Side-chain substitutions in a minibinder against a Sphingomonas ATPase

The target was an ATPase from Sphingomonas, or possibly one domain of it. Its site combined helix, strand and loop surfaces bearing aromatic and small nonpolar residues.

Target sequence: MRLSLLALPLFLATPAPAEIVRASDTNFATRHKLTIAAPPAKVWETLIQPARWWDGAHTYSGSAANLTLDARPGGCWCEKTASGGVEHMRVVYLAANDTLRLTGGLGPLQAMPVIAVLTVTLKPSGAGTELTASYAVAGPGLAGIAAPVDGVLGGQWTRLKAAAER

Starting binder sequence: GGDDDEAAREELRRQLANAIAHYEREADEHRRRLRDGDIESEETRRAIEFDLASAEWLLKLLRYTYNEVSQ

This is the structural model for those sequences.
């Protein structure tokens, strides 16, 4: 019981440089930037397979194995559940090895009347990659929401880094 | 300074407390419907269970963050 609480918060808060770019009751934006010791093509291939890196504790089904991403315009970042499924996000733009842009309320945000955009960019950095992930959310009821979202996303990008570097 | 930092922390704590109270009320309503409600179908029951799970997930995140800000 205590081990799960201590492990989750510390890992989510520590690994990735994180920034709440703005926050209000109707709008927030977060940004995370990481250096990944893998070329952009490998980071890309890992990124578009969220089952390989997303933390299953942050899913409806309890398992990242139920996540898929169809990496094409209109493609779904979807989760299979026992009773059906969840569209967490939909691809609105991509340039392979460079940029992935999705729209949607990740996780519990899907039940909120919000518009949200996630943009992930990969930039060559020596033999590795500089990843920047920006998540912008607009709609009612957002006071206090940015901080927990920032923490969760930071942990997820750190997991992506670890997966891509294997 | 210190007064401005403390005021900012107090404001975030207040926002988190308000969000927690909101989603606690939403979750309690869902639990009440599952316990006491005349639910029309299994599909409707599953939809309420999903909405409860969403509220509970968000509450877990909000409560965790509230505790970190309060330390």
């Amino acid at each position: 019981m205590r081990l799960s609480l201590l492990a989750l918060p510390l890992f989510l808060a520590t690994p990735a440089p994180a920034e709440i770019v703005r926050a209000s009751d109707t709008n927030f934006a977060t940004r995370h930037k990481l250096t990944i010791a893998a070329p952009p093509a490998k980071v890309w291939e890992t990124l578009i397979q969220p089952a390989r890196w997303w933390d299953g504790a942050h899913t409806y089904s309890g398992s990242a194995a139920n996540l898929t991403l169809d990496a094409r315009p209109g493609g779904c970042w979807c989760e299979k559940t026992a009773s059906g499924g969840v569209e967490h996000m939909r691809v609105v733009y991509l340039a392979a090895n460079d940029t992935l842009r999705l729209t949607g309320g990740l996780g519990p945000l899907q039940a909120m009347p919000v518009i949200a955009v996630l943009t992930v960019t990969l930039k060559p950095s020596g033999a590795g990659t500089e990843l920047t992930a920006s998540y912008a959310v607009a709609g009612p009821g957002l006071a206090g929401i940015a901080a927990p979202v920032d923490g969760v996303l930071g942990g997820q990008w750190t997991r992506l880094k670890a997966a891509a570097e294997r | 300074g210190g007064d401005d930092d403390e005021a900012a922390r107090e404001e975030l704590r207040r926002q988190l407390a308000n969000a927690i109270a909101h989603y606690e009320r939403e979750a309690d309503e869902h639990r009440r419907r599952l316990r006491d409600g005349d639910i029309e179908s299994e599909e409707t029951r599953r939809a309420i269970e999903f909405d409860l799970a969403s509220a509970e997930w968000l509450l877990k995140l909000l409560r965790y963050t509230y505790n970190e800000v309060s330390q």

The 71-residue binder met the site with two helices. Its first lay against target Ala143 and Gly144, while its second ran from target Tyr60 past Pro108 to Pro148 and Val152. Each variant was made from, and compared with, the best design so far, termed the incumbent. All structures and binding outcomes came from computation rather than experiment.

The first variant combined Y23L and F50S. Binder Tyr23 had grazed target Met112, and Phe50 had rested on target Tyr60, Val86 and Gln110. In predicted binding, the variant greatly underperformed the starting design. No reliable pose emerged, perhaps because serine left the patch beneath Phe50 uncovered, although either substitution could have been responsible.

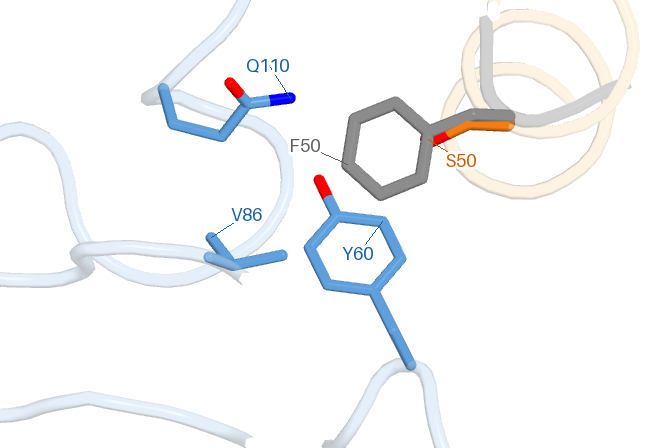
F50S overlaid on the earlier pose, with the old side chain gray, the new one orange, and target Tyr60, Val86 and Gln110 blue. These views use one predicted model apiece and draw its polar contacts as dashes; the description keeps to bonds found in a majority of the models.

Next came A19D, W57V, L58V and T65M. Binder Trp57 had covered target His58, Thr59, Tyr60, Gly107 and Pro108, while binder Ala19, Leu58 and Thr65 had met target Ala143 (faintly), Pro108 and Pro148, respectively. Predicted affinity declined steeply. The binder could not be placed with confidence, plausibly because valine cannot replace a broad indole ring.

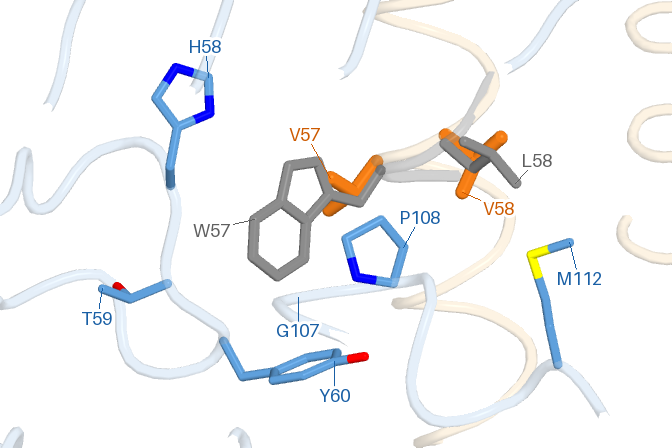
W57V and L58V overlaid on the earlier pose, near target His58, Tyr60 and Pro108.

F50H and S54A altered the phenylalanine on target Tyr60, Val86 and Gln110, and a serine hydrogen-bonded to target Tyr60 and Gln110. Incorporating both boosted predicted affinity, and the variant became the incumbent. Binder His50 kept the packing on target Tyr60 and Val86 and hydrogen-bonded to Gln110, while binder Ala54 stayed against target Tyr60. Histidine may have supplied both a ring and a polar partner, making the serine hydroxyl dispensable.

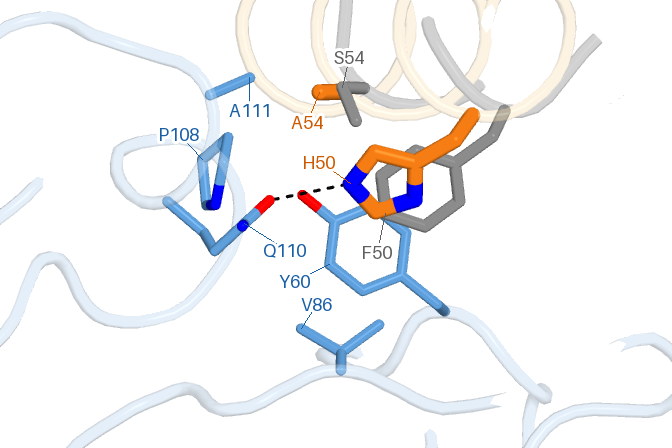
F50H and S54A beside target Tyr60, Val86 and Gln110.

A8L and A53V enlarged two alanines, the first without steady target contact and the second against target Tyr60. With these in place, modelled binding fell sharply. Val53 kept that contact, but the pose shifted: binder Gln15 and Arg46 left target Ala143 and Ser83, while binder Tyr23 gained a hydrogen bond to the target Gly141 backbone. The branched valine may have displaced the helix.

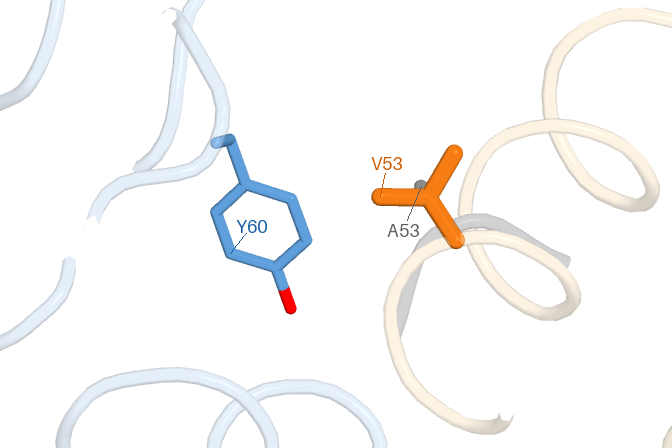
A53V beside target Tyr60.

E11R, Q15E, L61I and L62I followed. Binder Glu11 had lacked a steady partner, Gln15 had touched target Ala143, Leu61 had met target Val152, and Leu62 had skimmed target Gly144, Ile145 and Pro148. The set was favorable for predicted binding and was carried forward. In a shifted pose, Ile61 contacted target Pro148 and Val152, and Ile62 target Ile145 and Pro148, suggesting a closer nonpolar fit. Arg11 and Glu15 made little or no contact. Binder Leu16 moved from target Gly144 to Pro148, binder Trp57 reached target His88, and binder Tyr23 hydrogen-bonded to the target Gly141 backbone.

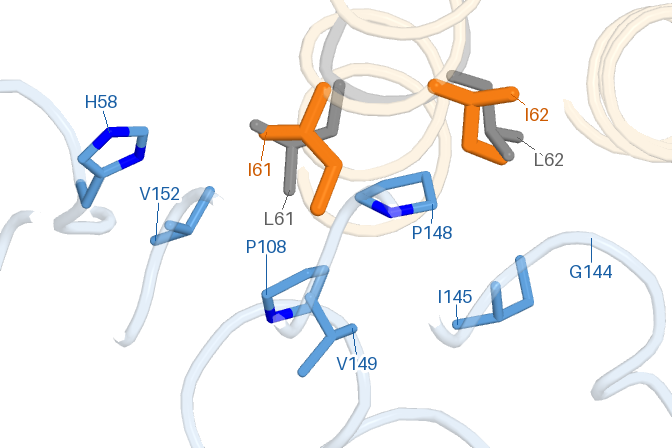
L61I and L62I near target Ile145, Pro148 and Val152.

L12I and I61W replaced a leucine on target Ala147 and the isoleucine on target Pro148 and Val152. Carrying both, the design was predicted to be a far weaker binder than the incumbent. It had no dependable pose, and tryptophan was probably too bulky for position 61.

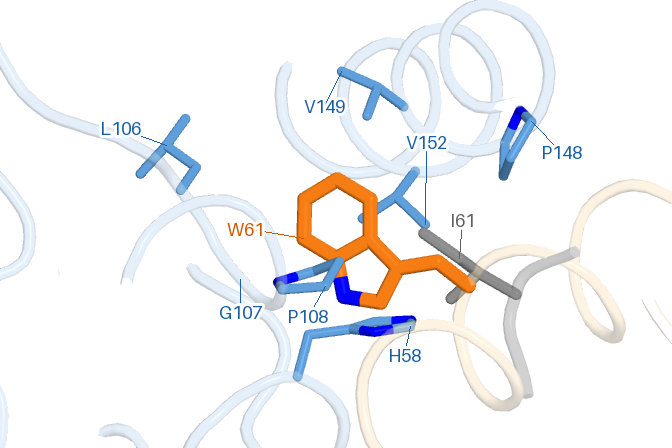
I61W among target His58, Pro108, Pro148 and Val152.

Another variant joined R9Y, Y23V, R46Q and I61L. Binder Arg9 had made no steady contact, Tyr23 had bonded to target Gly141, Arg46 had brushed target Ser83, and Ile61 had spanned target Pro148 and Val152. Its computed binding fell far short of the incumbent's. Gln46 settled on target Ser83, but Tyr9 and Val23 lacked partners, and Leu61 retained only target Val152. Binder Leu12 and Trp57 also lost target Ala147 and His88. The missing hydrogen bond and thinner packing may both have mattered.

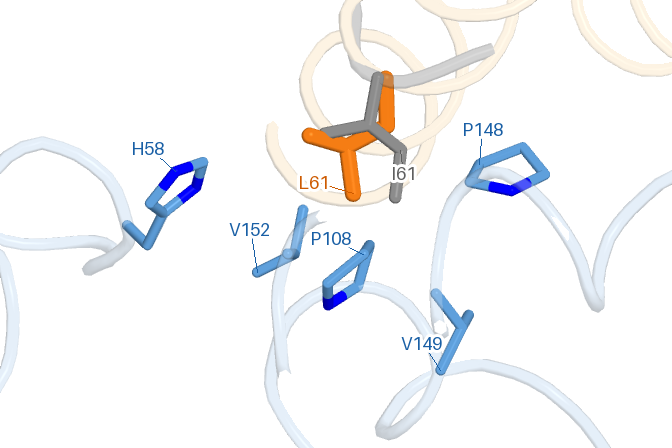
I61L near target Pro148 and Val152.

H22R and E26K changed two first-helix residues without lasting target contacts. For this variant, predicted affinity improved, making it the incumbent. Arg22 hydrogen-bonded to the target Ala143 backbone, and binder Ala19 settled against target Gly144. Arginine's long reach and hydrogen-bond donors offered a likely explanation, though an indirect effect of Lys26, which had no steady partner, remained possible.

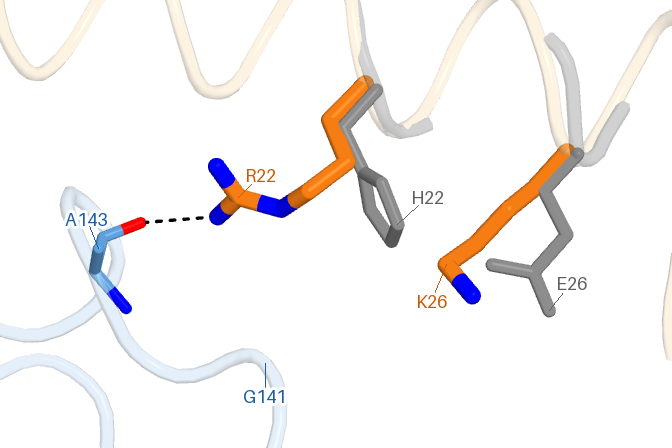
H22R and E26K with target Gly141 and Ala143.

A19E, R22I, R46N and D51E altered residues that had, respectively, rested on target Gly144, bonded to Ala143, contacted Ser83 and grazed Ala111. Incorporating them greatly reduced predicted affinity. No trustworthy pose remained. Isoleucine's side chain cannot donate arginine's hydrogen bond, and Glu19 may have pressed a charge against the target loop.

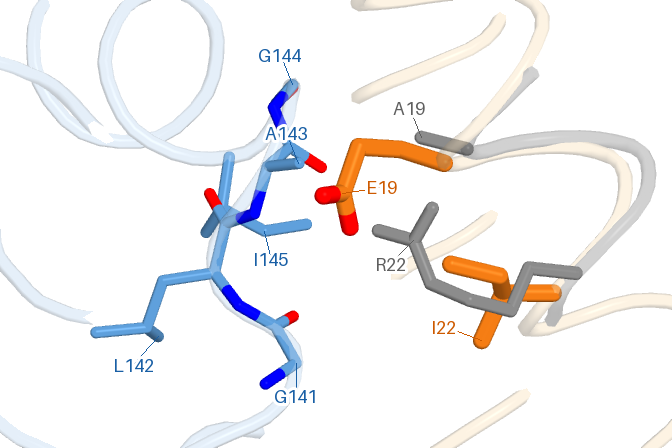
R22I and A19E overlaid on the earlier pose, near target Ala143 and Gly144.

R22I was then paired with A54W, replacing the arginine bonded to target Ala143 and the alanine against target Tyr60 and Pro108. With this pair, computed binding dropped steeply. The binder's placement was uncertain, conceivably because tryptophan overcrowded a close contact while the arginine bond was also removed.

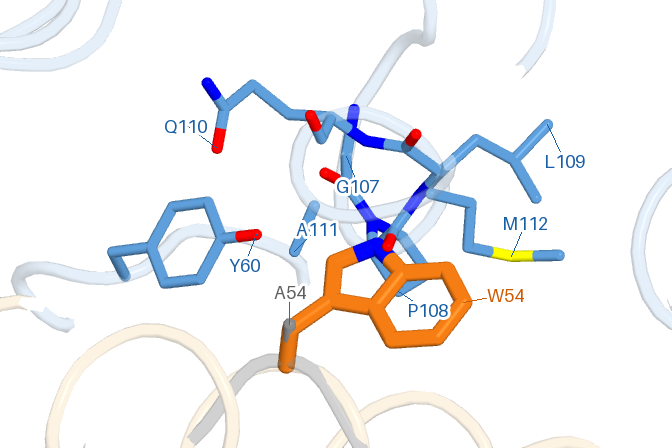
A54W overlaid on the earlier pose, near target Tyr60, Pro108 and Ala111.

A19T and A54M enlarged the alanine on target Gly144 and the one on target Tyr60 and Pro108. The pairing was strongly unfavorable for predicted binding. Both positions kept their partners, Thr19 added a hydrogen bond to the target Ala143 backbone, and Met54 reached target Ala111. However, the pose shifted, and binder Leu12, Tyr23 and Ala53 lost their contacts with target Ala147, Gly141 and Tyr60. Local gains apparently came at the expense of the wider fit.

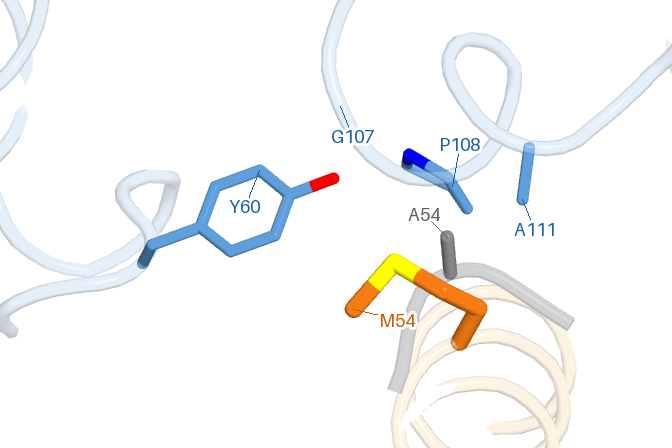
A54M beside target Tyr60, Pro108 and Ala111.

E15D and I61V shortened a glutamate that had skimmed target Gly144 and the isoleucine on target Pro148 and Val152. Carrying them, the binder was expected to be weaker than the incumbent. Both positions retained their contacts, but binder Trp57 lost target His88. Valine may have filled the space less fully, though the contacts gave no clear cause.

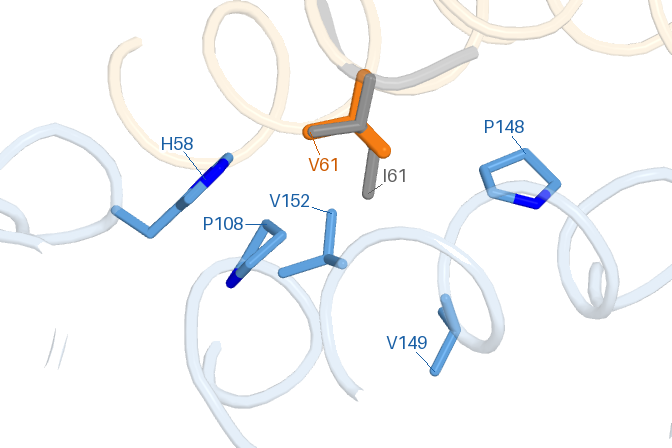
I61V near target Pro148 and Val152.

Y23D came with D51W. Binder Tyr23 had bonded to target Gly141 and leaned on target Ile145, while Asp51 had just reached target Ala111. The variant underperformed the incumbent by a wide margin in modelled binding. No convincing pose was found. Aspartate probably lacked tyrosine's reach and nonpolar surface, and Trp51 may have added crowding.

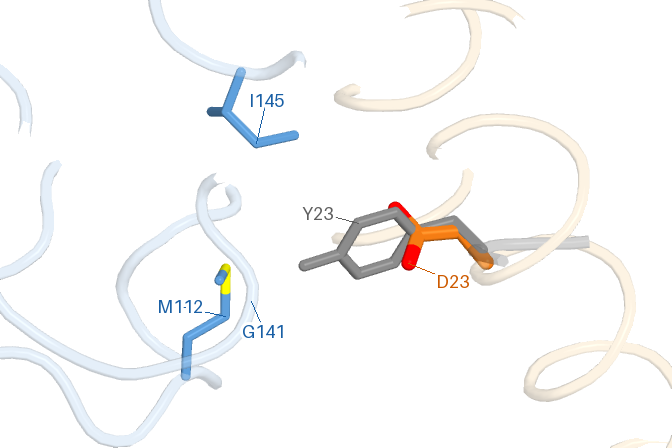
Y23D overlaid on the earlier pose, near target Met112, Gly141 and Ile145.

L16E and A54V changed the leucine on target Pro148 and the alanine on target Tyr60 and Pro108. Computed affinity declined sharply. The binding arrangement was unresolved, with a charge facing proline and extra bulk at position 54 both plausible causes.

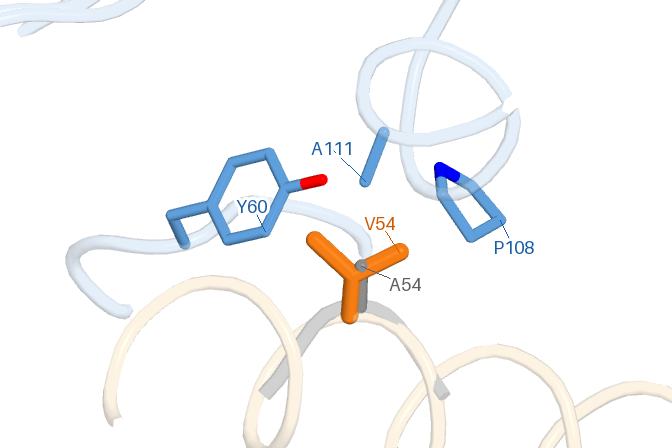
A54V overlaid on the earlier pose, near target Tyr60, Pro108 and Ala111.

R46T and L58Q replaced the arginine against target Ser83 and the leucine against target Pro108 and Ile145. Introducing them was predicted to cut affinity severely. The complex could not be modelled reliably, possibly because a polar amide suited the nonpolar patch beneath Leu58 poorly.

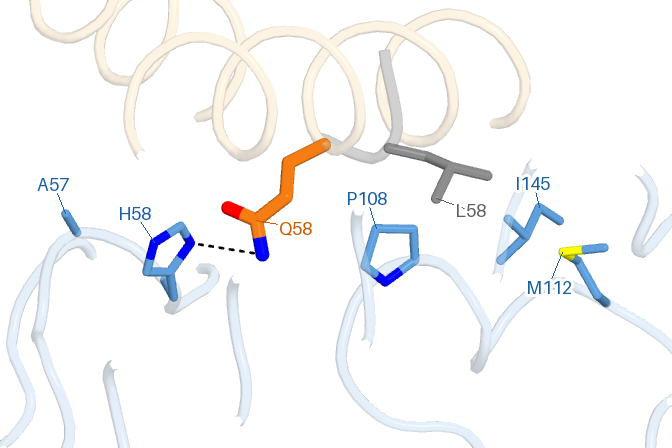
L58Q near target Pro108, Met112 and Ile145.

H50W, K60M, I61F and T65W all lay in the second helix. Binder His50 had engaged target Tyr60, Val86 and Gln110; Lys60 had brushed target Ala57; Ile61 had met target Pro148 and Val152; and Thr65 had covered target Ala147 and Pro148. With these in place, predicted binding fell far below the incumbent's. No pose was well supported, suggesting that the larger aromatic rings exceeded the available room.

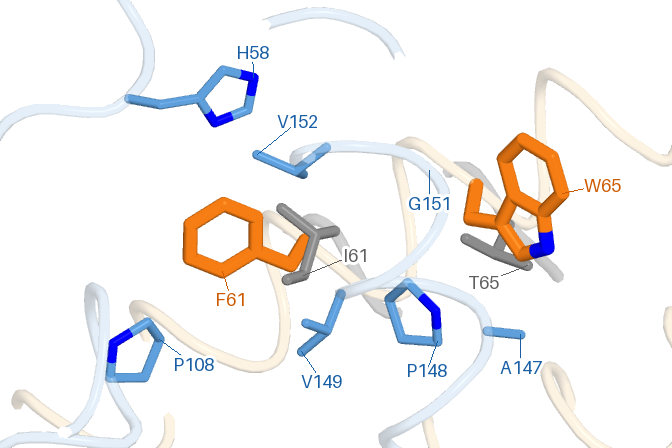
I61F and T65W near target Ala147, Pro148 and Val152.

L12Y and I62R replaced aliphatic residues touching target Ala147 and Pro148, respectively. The combination was highly unfavorable for computed binding. The binder lacked a reliable placement, perhaps because a larger ring or a long, charged side chain fitted poorly against this nonpolar target helix.

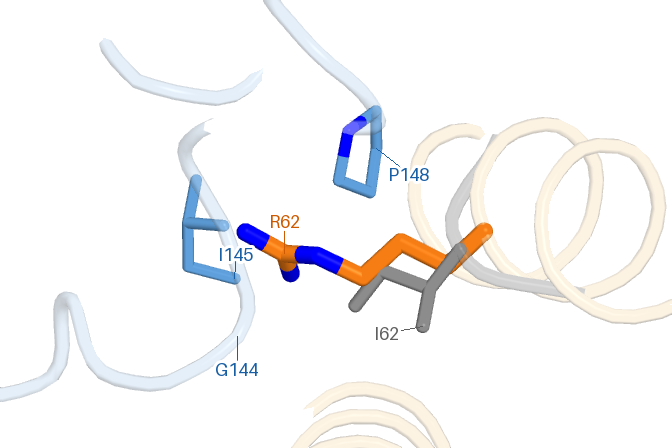
I62R overlaid on the earlier pose, near target Gly144, Ile145 and Pro148.

R22D, R46K, A54S and T65V were tried together. Binder Arg22 had bonded to target Ala143, Arg46 had met target Ser83, Ala54 had touched target Tyr60 and Pro108, and Thr65 had covered target Ala147 and Pro148. This design was predicted to be a weaker binder than the incumbent. Asp22 lost the bond, Lys46 made only slight contact, and Val65 kept both partners. Ser54 hydrogen-bonded to target Tyr60 but left Pro108, and binder Leu12 left target Ala147. The losses presumably outweighed the new bond.

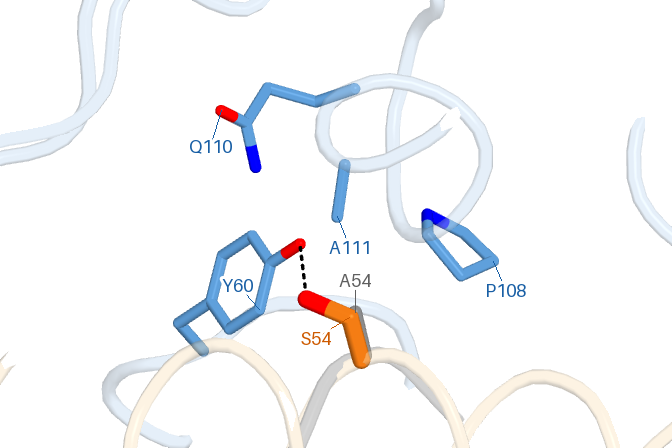
A54S beside target Tyr60, Pro108 and Gln110.

H50M and W57H replaced the histidine on target Tyr60, Val86 and Gln110, and the tryptophan across target His58, Thr59, Tyr60, His88, Gly107 and Pro108. The variant's predicted binding trailed the incumbent's. Met50 kept only target Tyr60, while His57 touched target His58 and Pro108 and hydrogen-bonded to the former. That bond seemingly did not repay the lost coverage.

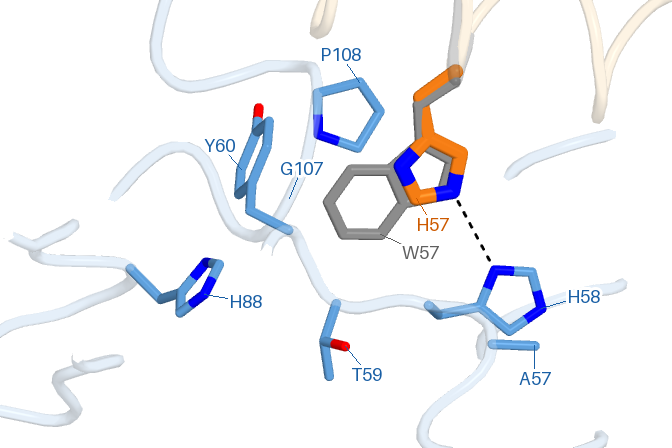
W57H near target His58, Tyr60, His88 and Pro108.

The best design overall carried E11R, Q15E, H22R, E26K, F50H, S54A, L61I and L62I. It was predicted to bind far better than the starting design, and its interface was modelled with confidence.

Final binder sequence: GGDDDEAARERLRRELANAIARYERKADEHRRRLRDGDIESEETRRAIEHDLAAAEWLLKIIRYTYNEVSQ

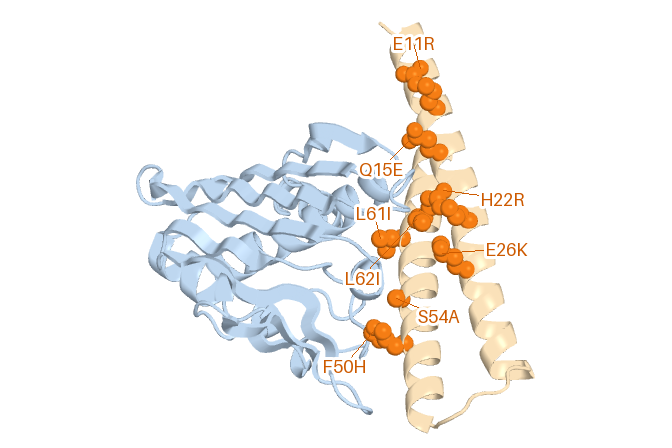
The final complex, with the target pale blue, the binder pale orange, and side chains differing from the start as orange spheres.

Because substitutions always came in groups, preferences at single positions remained inferences. On the binder's second helix, the predictions favored a broad aromatic, Trp57, across target His58, Tyr60 and Pro108; a hydrogen-bonding ring, His50, beside target Gln110; and small alanines at 53 and 54 against target Tyr60. They favored medium aliphatic side chains, Leu58, Ile61 and Ile62, on the surface formed by target Pro108, Ile145, Pro148 and Val152. On the first helix, they favored leucines at 12 and 16, a small Ala19, and long donors, Arg22 and Tyr23, reaching the target backbone at Ala143 and Gly141.

The predictions disfavored variants with added bulk at binder positions 19, 53 or 54, aromatic rings at 61, polar or charged groups at 16, 58 or 62, or shorter side chains at 22, 23 or 57. Overall, they favored new hydrogen bonds only where the surrounding close packing was preserved.